The target was a bacterial DUF1905 domain-containing protein.

Target sequence: MKEPGINYQFSAKVCHHSSSPEMPGWMLVLLPKKLSFEIRKLFKELEEGWGRMKVIAQIGKSEWRTAIWFDTKQGTYLLPIKAEIRKKEQIVKDQVVNIVIMINI

Starting minibinder sequence: QEFKFLLELLKLKSDVKIEKYKDDDPGEYKFKITSDDGVYFIYLYYDEEDDSFFFKFYENDKSLFKAFLDPEFKNSELYKLAKEILKLVQ

This is the structural model for those sequences.
Amino acid sequence: MKEPGINYQFSAKVCHHSSSPEMPGWMLVLLPKKLSFEIRKLFKELEEGWGRMKVIAQIGKSEWRTAIWFDTKQGTYLLPIKAEIRKKEQIVKDQVVNIVIMINI
Amino acid sequence: QEFKFLLELLKLKSDVKIEKYKDDDPGEYKFKITSDDGVYFIYLYYDEEDDSFFFKFYENDKSLFKAFLDPEFKNSELYKLAKEILKLVQ
């Protein structure tokens, strides 16, 4: 019996993004460009709204429901890493983390 | 800067209209802001389980800024603005 979702594993550097010094800085990873393209082609009909795709993400022992958003300028999906996960897994800027995402069918 | 500009647009009581599209997911909202300086948009996704937002301010095809805002930012002006904008559809 086949599993209901598709898992992708990758490593990425944790980035800090802020549009200006006065705005909140938030933490994310970029999915690799090749993987982003493959995901978008394969699961295009699951994309909702402005390039949003529901995923289950896993870093270390933490697993959480979230989404990835496609960034047309970079040609990659963005995965925000919320504060709760960063605290539990001791994630900091510039750290390389191993990430599993599962896309539900 | 783009955040102060957004605040000025909203203070000037620019026309703000909600644009709903048939393929939008629950919790996704698009707002059109019409002003003397031009037409601008806010994309807002609200996740009520996390009380978090994905917020994008843009002009036509050009993103001016974007942010993911979980409750660690609840005291920030942008998070508070996102909450206020959400009230327009509730």

All structures and changes in binding described here were predicted, not measured.

## Mutant 1: positions 25 and 50

Binder aspartate 25 was changed to serine and aspartate 50 to arginine. These loop residues had formed salt bridges with the target's Arg52 and Lys82, respectively, and Asp25 also lay against its like-charged Glu48. The predicted affinity class was severely compromised. No reliable complex emerged, possibly because both acids were gone and an arginine now faced Lys82.

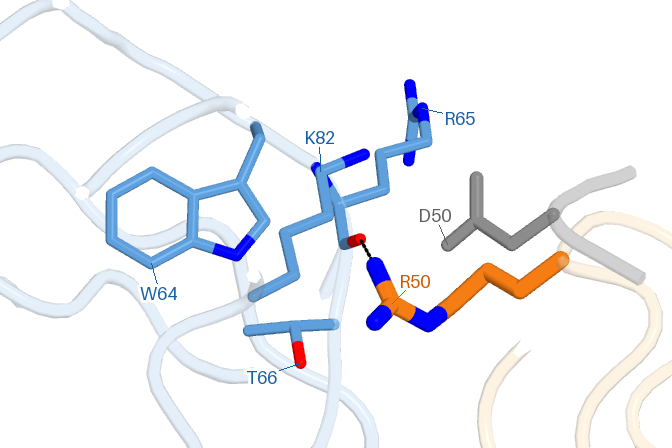
Aspartate 50 to arginine near target Trp64, Arg65, Thr66 and Lys82, with the old side chain gray, the new one orange and target residues blue. Here and below, any dashes link polar atoms that lie close in one sampled model; the text follows the consensus of the predictions, so the two can differ.

## Mutant 2: positions 3 and 45

Binder phenylalanine 3 and tyrosine 45 both became tryptophan. Phe3, in the first helix, had touched target Met23. Tyr45, on the third strand, had rested against target Arg52 and Trp69 and hydrogen-bonded to the arginine. The prediction flagged a possible large loss of affinity. The binder could not be placed with confidence, and either larger ring may have crowded its site.

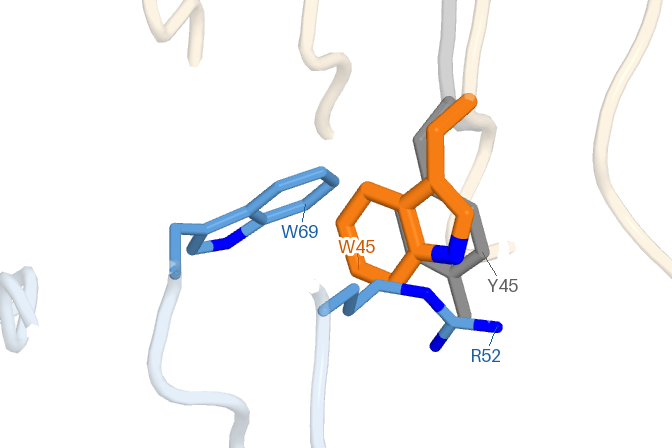
Tyrosine 45 to tryptophan beside target Arg52 and Trp69.

## Mutant 3: positions 28 and 67

Binder glutamate 28 became methionine and alanine 67 became isoleucine. Both were strand residues: Glu28 had hydrogen-bonded to the backbone of target Gly49, and Ala67 had touched target Trp26. Binding was computed to be tighter, and both substitutions were kept.

Met28 lay across target Gly49, Trp50 and Arg52, while Ile67 reached Met23 and Pro24 as well as Trp26. Binder Asp25 traded its salt bridge for a hydrogen bond to the Gly49 backbone, and binder Tyr43 lost its bond to Trp69. Broader nonpolar contact probably outweighed the losses, though neither substitution was tested alone.

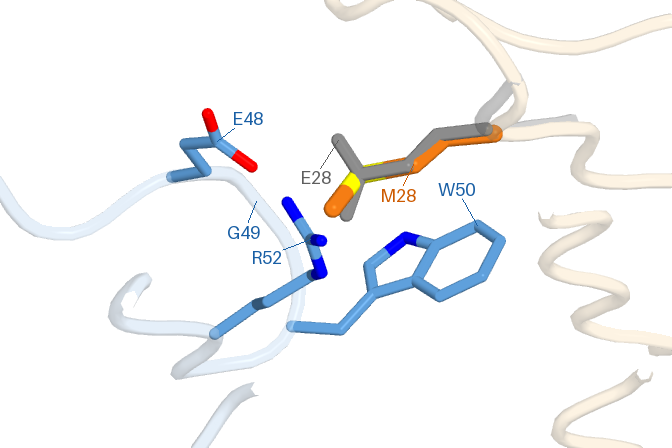
Glutamate 28 to methionine among target Glu48, Gly49, Trp50 and Arg52.

## Mutant 4: positions 2, 66, 72 and 78

Binder glutamate 2 and lysine 66 became leucine, glutamate 72 asparagine, and leucine 78 aspartate. Glu2 had grazed target Ser20, and Leu78 had touched Met23. Lys66 and Glu72 had formed salt bridges with target Asp71 and Arg86, and the Lys66 backbone had bonded to Ser19 and Trp26.

Once these substitutions were introduced, the predicted interaction weakened sharply. There was no dependable pose. Removing the charge pairs and placing an acid at a nonpolar contact could both have contributed.

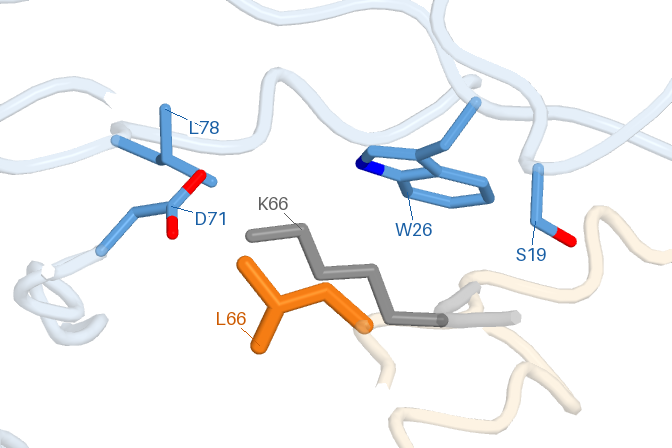
Lysine 66 to leucine near target Ser19, Trp26, Asp71 and Leu78.

## Mutant 5: position 45

Binder tyrosine 45 became valine. In the best design so far, it had contacted target Trp50, Arg52 and Trp69 and hydrogen-bonded to Arg52. Our model suggested that the substitution greatly hindered recognition of the target. Valine touched the same residues but made no hydrogen bond, so the site probably needed that bond, the broad ring, or both.

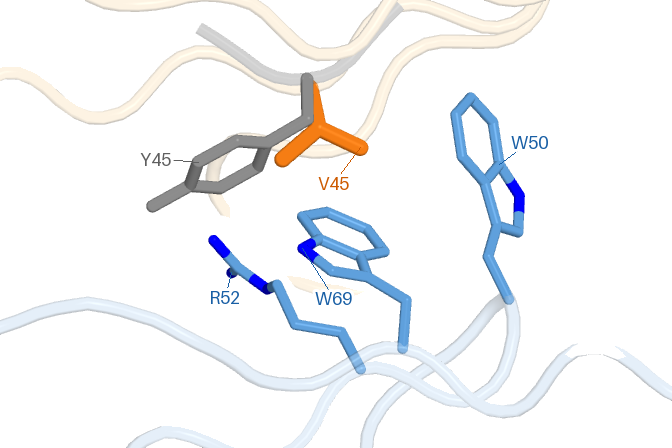
Tyrosine 45 to valine with target Trp50, Arg52 and Trp69.

## Mutant 6: positions 3, 43, 56 and 71

Binder phenylalanine 3 became tyrosine, tyrosine 43 arginine, lysine 56 phenylalanine, and proline 71 glutamate. Phe3 had only brushed target Met23. Tyr43 had rested on Trp50, Lys56 had skimmed it, and Pro71 had lacked a steady partner. The predicted affinity class improved, and all four substitutions were carried forward.

Tyr3 settled against target Met23, Arg43 kept the Trp50 contact, Phe56 met Trp69, and Glu71 lightly touched Lys87. Binder Phe54 also reached target Leu78. The added aromatic packing was a plausible cause, but no single substitution could be credited.

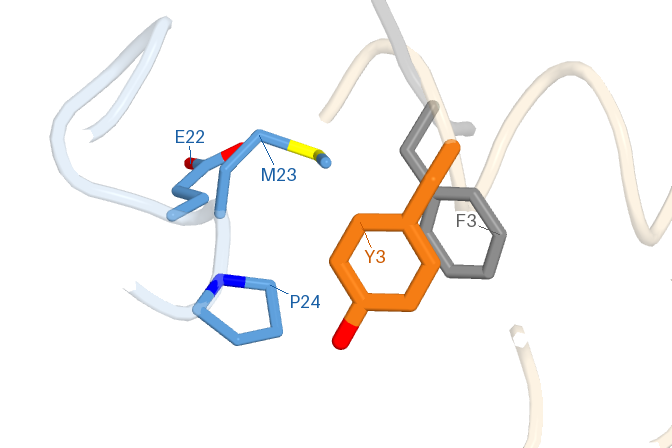
Phenylalanine 3 to tyrosine near target Glu22, Met23 and Pro24.

## Mutant 7: positions 29, 44, 45 and 65

Binder tyrosine 29 became isoleucine, leucine 44 tyrosine, tyrosine 45 histidine, and phenylalanine 65 leucine. Tyr29 and Leu44 had been marginal neighbors of target Trp50. Tyr45 had engaged Arg52 and Trp69, and Phe65 had touched Met23. The prediction flagged a possible steep drop in affinity. No convincing complex formed. Given mutant 5, losing Tyr45 was a likely contributor, although four strand substitutions could also have disturbed the sheet.

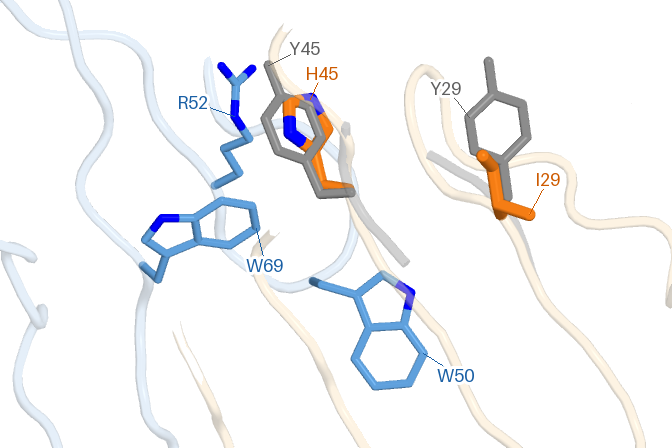
Tyrosine 45 to histidine and tyrosine 29 to isoleucine, with target Trp50, Arg52 and Trp69.

## Mutant 8: positions 3 and 72

Binder tyrosine 3 became arginine and glutamate 72 histidine. Tyr3 had leaned on target Met23, while Glu72 had touched Ala83 and paired with Arg86. Computed binding was much weaker. Arg3 found no stable partner, His72 only grazed Ala83, and binder Ile67 slipped off Met23. The cost may have come from uncovering the methionine, breaking the salt bridge, or both.

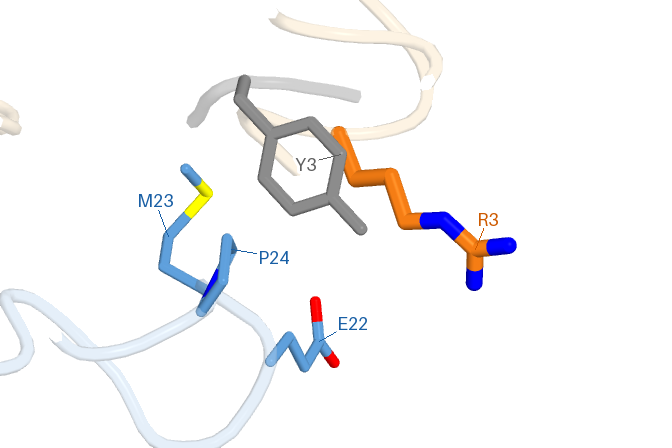
Tyrosine 3 to arginine near target Glu22, Met23 and Pro24.

## Mutant 9: positions 30, 56, 68 and 70

Binder lysine 30 and phenylalanine 68 became valine, phenylalanine 56 leucine, and aspartate 70 proline. Lys30 had brushed target Trp50, Phe56 had touched Trp69, and Phe68 had spanned Trp26, Pro80 and Lys82. Asp70 had lain against Lys82 and bonded to the Ala83 backbone.

With these substitutions in place, the modelled interaction became far weaker. The pose was too uncertain to read. Valine probably could not cover the surface that Phe68 had, and proline could not reproduce the aspartate's side-chain bonding, but the effects were not separated.

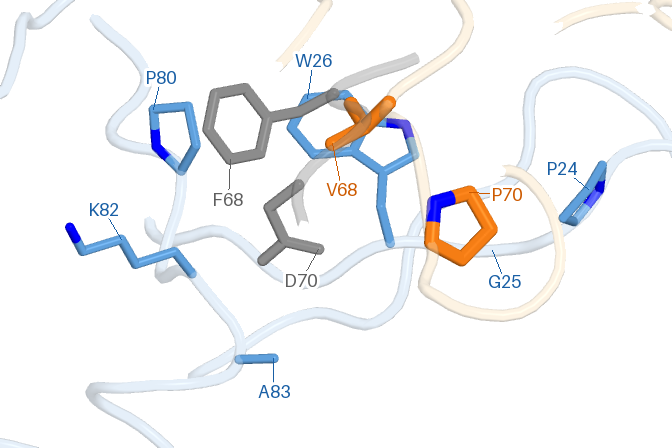
Aspartate 70 to proline and phenylalanine 68 to valine, overlaid on the earlier pose with target Trp26, Pro80, Lys82 and Ala83.

## Mutant 10: position 73

Binder phenylalanine 73, a loop residue against target Pro24 and Trp26, became tyrosine. Our model suggested that this hindered recognition. Tyr73 kept Pro24 and gained a hydrogen bond to the Gly25 backbone, but left Trp26. Here the new bond apparently did not repay the lost packing.

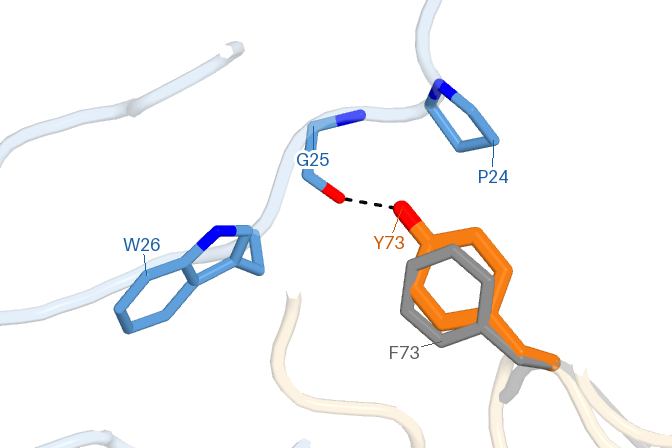
Phenylalanine 73 to tyrosine beside target Pro24, Gly25 and Trp26.

## Mutant 11: positions 1, 56, 67 and 73

Binder glutamine 1 became serine, isoleucine 67 valine, and phenylalanines 56 and 73 glutamine. Gln1 had touched target Glu22, and Phe56 had touched Trp69. Ile67 and Phe73 had shared Pro24 and Trp26, with Ile67 also reaching Met23. The predicted affinity class was essentially unaltered, and the substitutions were not kept.

Ser1 hydrogen-bonded to target Glu22 and Gln73 to the Gly25 backbone. Val67 retained only Trp26, and Gln56 skimmed Trp50 and Trp69. New contacts from binder Tyr3 and Lys4 to Glu22 may have offset the thinner packing. The contacts did not establish why Gln73 was tolerated here when Tyr73 had not been.

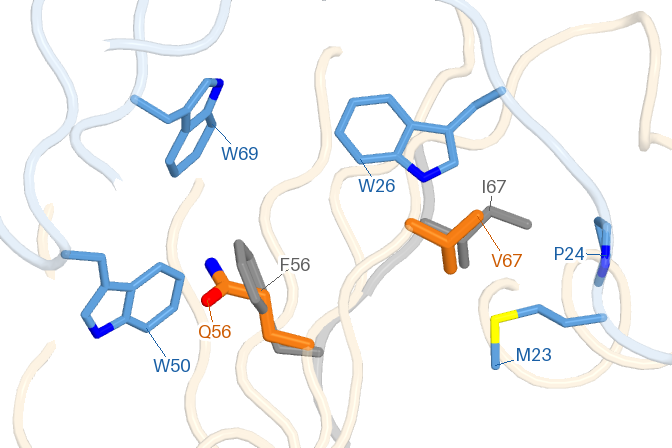
Isoleucine 67 to valine and phenylalanine 56 to glutamine, with target Met23, Pro24, Trp26, Trp50 and Trp69.

## Mutant 12: positions 28, 44, 50 and 70

Binder methionine 28, aspartate 50 and aspartate 70 became leucine, and leucine 44 became arginine. Met28 had covered target Gly49, Trp50 and Arg52, and Leu44 had grazed Trp50. Asp50 had paired with Lys82 while sitting near the like-charged Glu84, and Asp70 had engaged Lys82 and Ala83. The prediction flagged a possible major loss of affinity. No trustworthy pose remained. Stripping both acids from around Lys82 was one plausible cause.

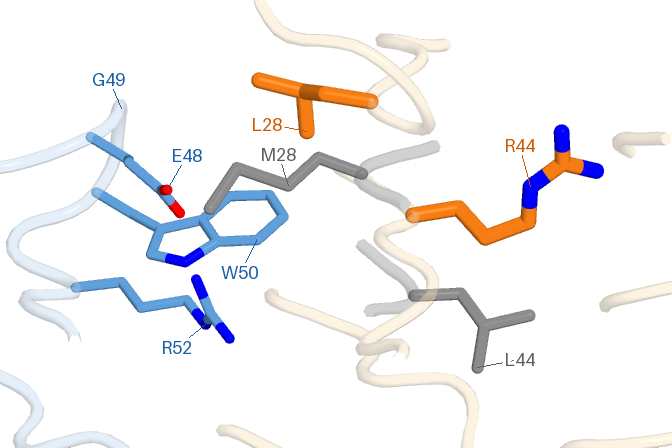
Methionine 28 to leucine and leucine 44 to arginine, with target Glu48, Gly49, Trp50 and Arg52.

## Mutant 13: positions 45 and 70

Binder tyrosine 45 became valine and aspartate 70 tyrosine. Tyr45 had contacted target Arg52 and Trp69, and Asp70 had contacted Lys82 and the Ala83 backbone. Binding was computed to be far weaker. The complex could not be modelled reliably. Val45 alone had already been costly, so this said little about Tyr70 except that it offered no rescue.

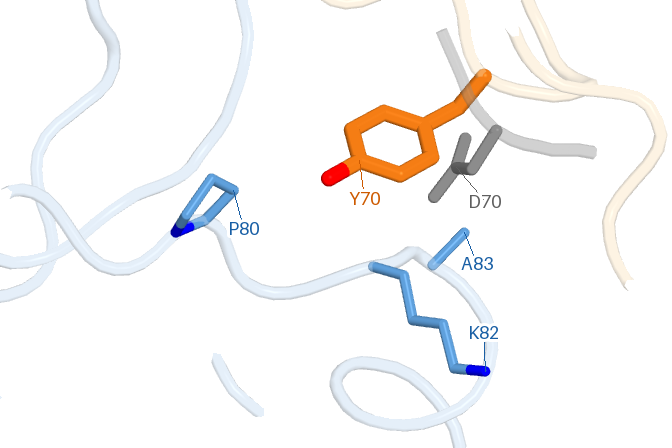
Aspartate 70 to tyrosine near target Pro80, Lys82 and Ala83.

## Mutant 14: position 25

Binder aspartate 25 became tyrosine. In the best design so far, it had sat against target Glu48 and hydrogen-bonded to the Gly49 backbone. Once the substitution was introduced, the predicted interaction strengthened, and Tyr25 was kept. It lay against both Glu48 and Gly49 without the hydrogen bond. The neutral ring probably added contact area and removed repulsion from Glu48.

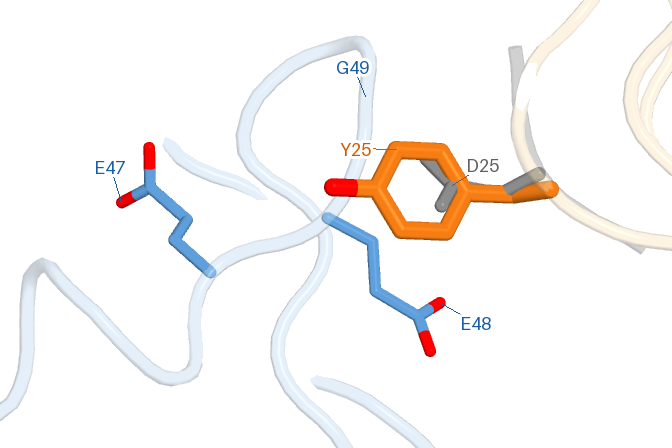
Aspartate 25 to tyrosine beside target Glu47, Glu48 and Gly49.

## Mutant 15: position 58

Binder tyrosine 58, on the fourth strand and without steady target contact, became phenylalanine. Our model suggested little effect on recognition, and the substitution was not adopted. Phe58 also stayed clear of the target, so the hydroxyl presumably had no role at the interface.

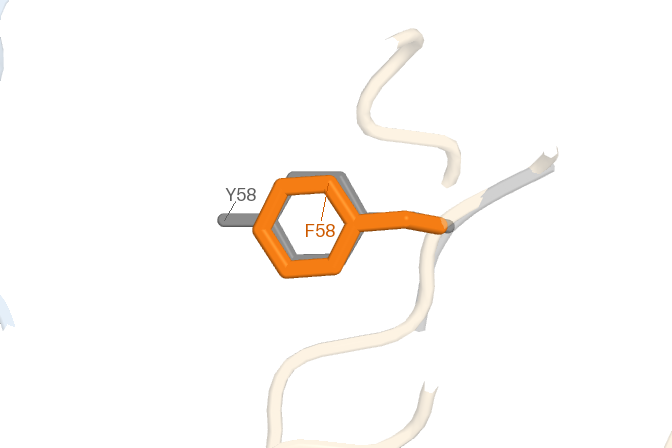
Tyrosine 58 to phenylalanine, with no target residue near enough to draw.

## Mutant 16: position 54

Binder phenylalanine 54, on the fourth strand against target Trp26, Trp69 and Leu78, became threonine. The predicted affinity class was heavily compromised. This substitution alone left no credible pose, probably because a small, polar side chain could not fill the hydrophobic space between those residues.

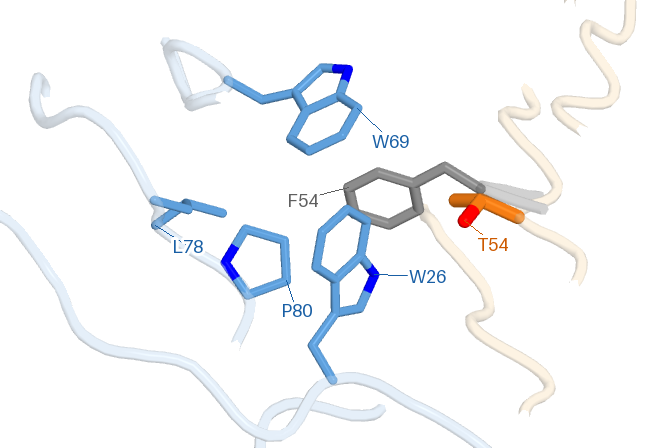
Phenylalanine 54 to threonine among target Trp26, Trp69, Leu78 and Pro80.

## What the predictions favored

Mutant 14 was the best design overall, with a confidently modelled interface and far better predicted binding than the start. It carried Tyr3, Tyr25, Met28, Arg43, Phe56, Ile67 and Glu71.

Final sequence: QEYKFLLELLKLKSDVKIEKYKDDYPGMYKFKITSDDGVYFIRLYYDEEDDSFFFFFYENDKSLFKIFLDEEFKNSELYKLAKEILKLVQ

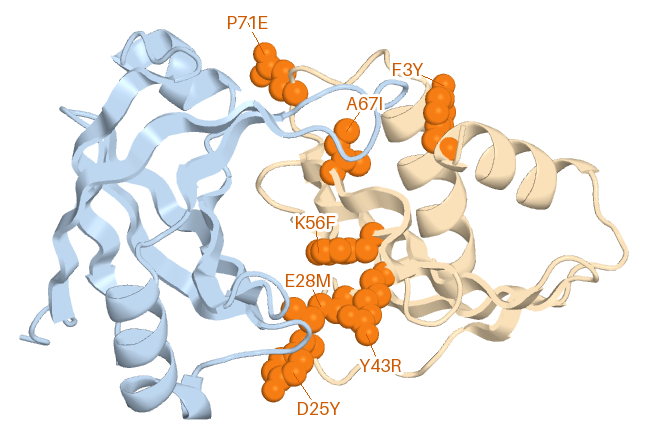
The final complex, with the target pale blue, the binder pale orange and side chains that differ from the start as orange spheres.

Single substitutions gave the clearest guidance. The predictions favored a large hydrophobic ring at binder position 54 against target Trp26, Trp69 and Leu78, and a hydrogen-bonding tyrosine at 45 against Arg52 and Trp69. They preferred tyrosine to aspartate at 25, beside Glu48, and phenylalanine to tyrosine at 73.

Combined substitutions pointed less firmly to methionine at binder position 28 over target Trp50, and to aromatics at 3 against Met23 and at 68 against Trp26 and Pro80. They also supported keeping the charged partners: binder Asp50 and Asp70 near target Lys82, binder Glu72 opposite Arg86, and binder Lys66 opposite Asp71. Positions 56 and 67 accepted smaller residues in one combination.

The predictions disfavored shrinking the rings at 45 and 54, and they disfavored every mutant that removed one of those charged partners. An added hydrogen bond was not in itself a reason to give up nonpolar contact.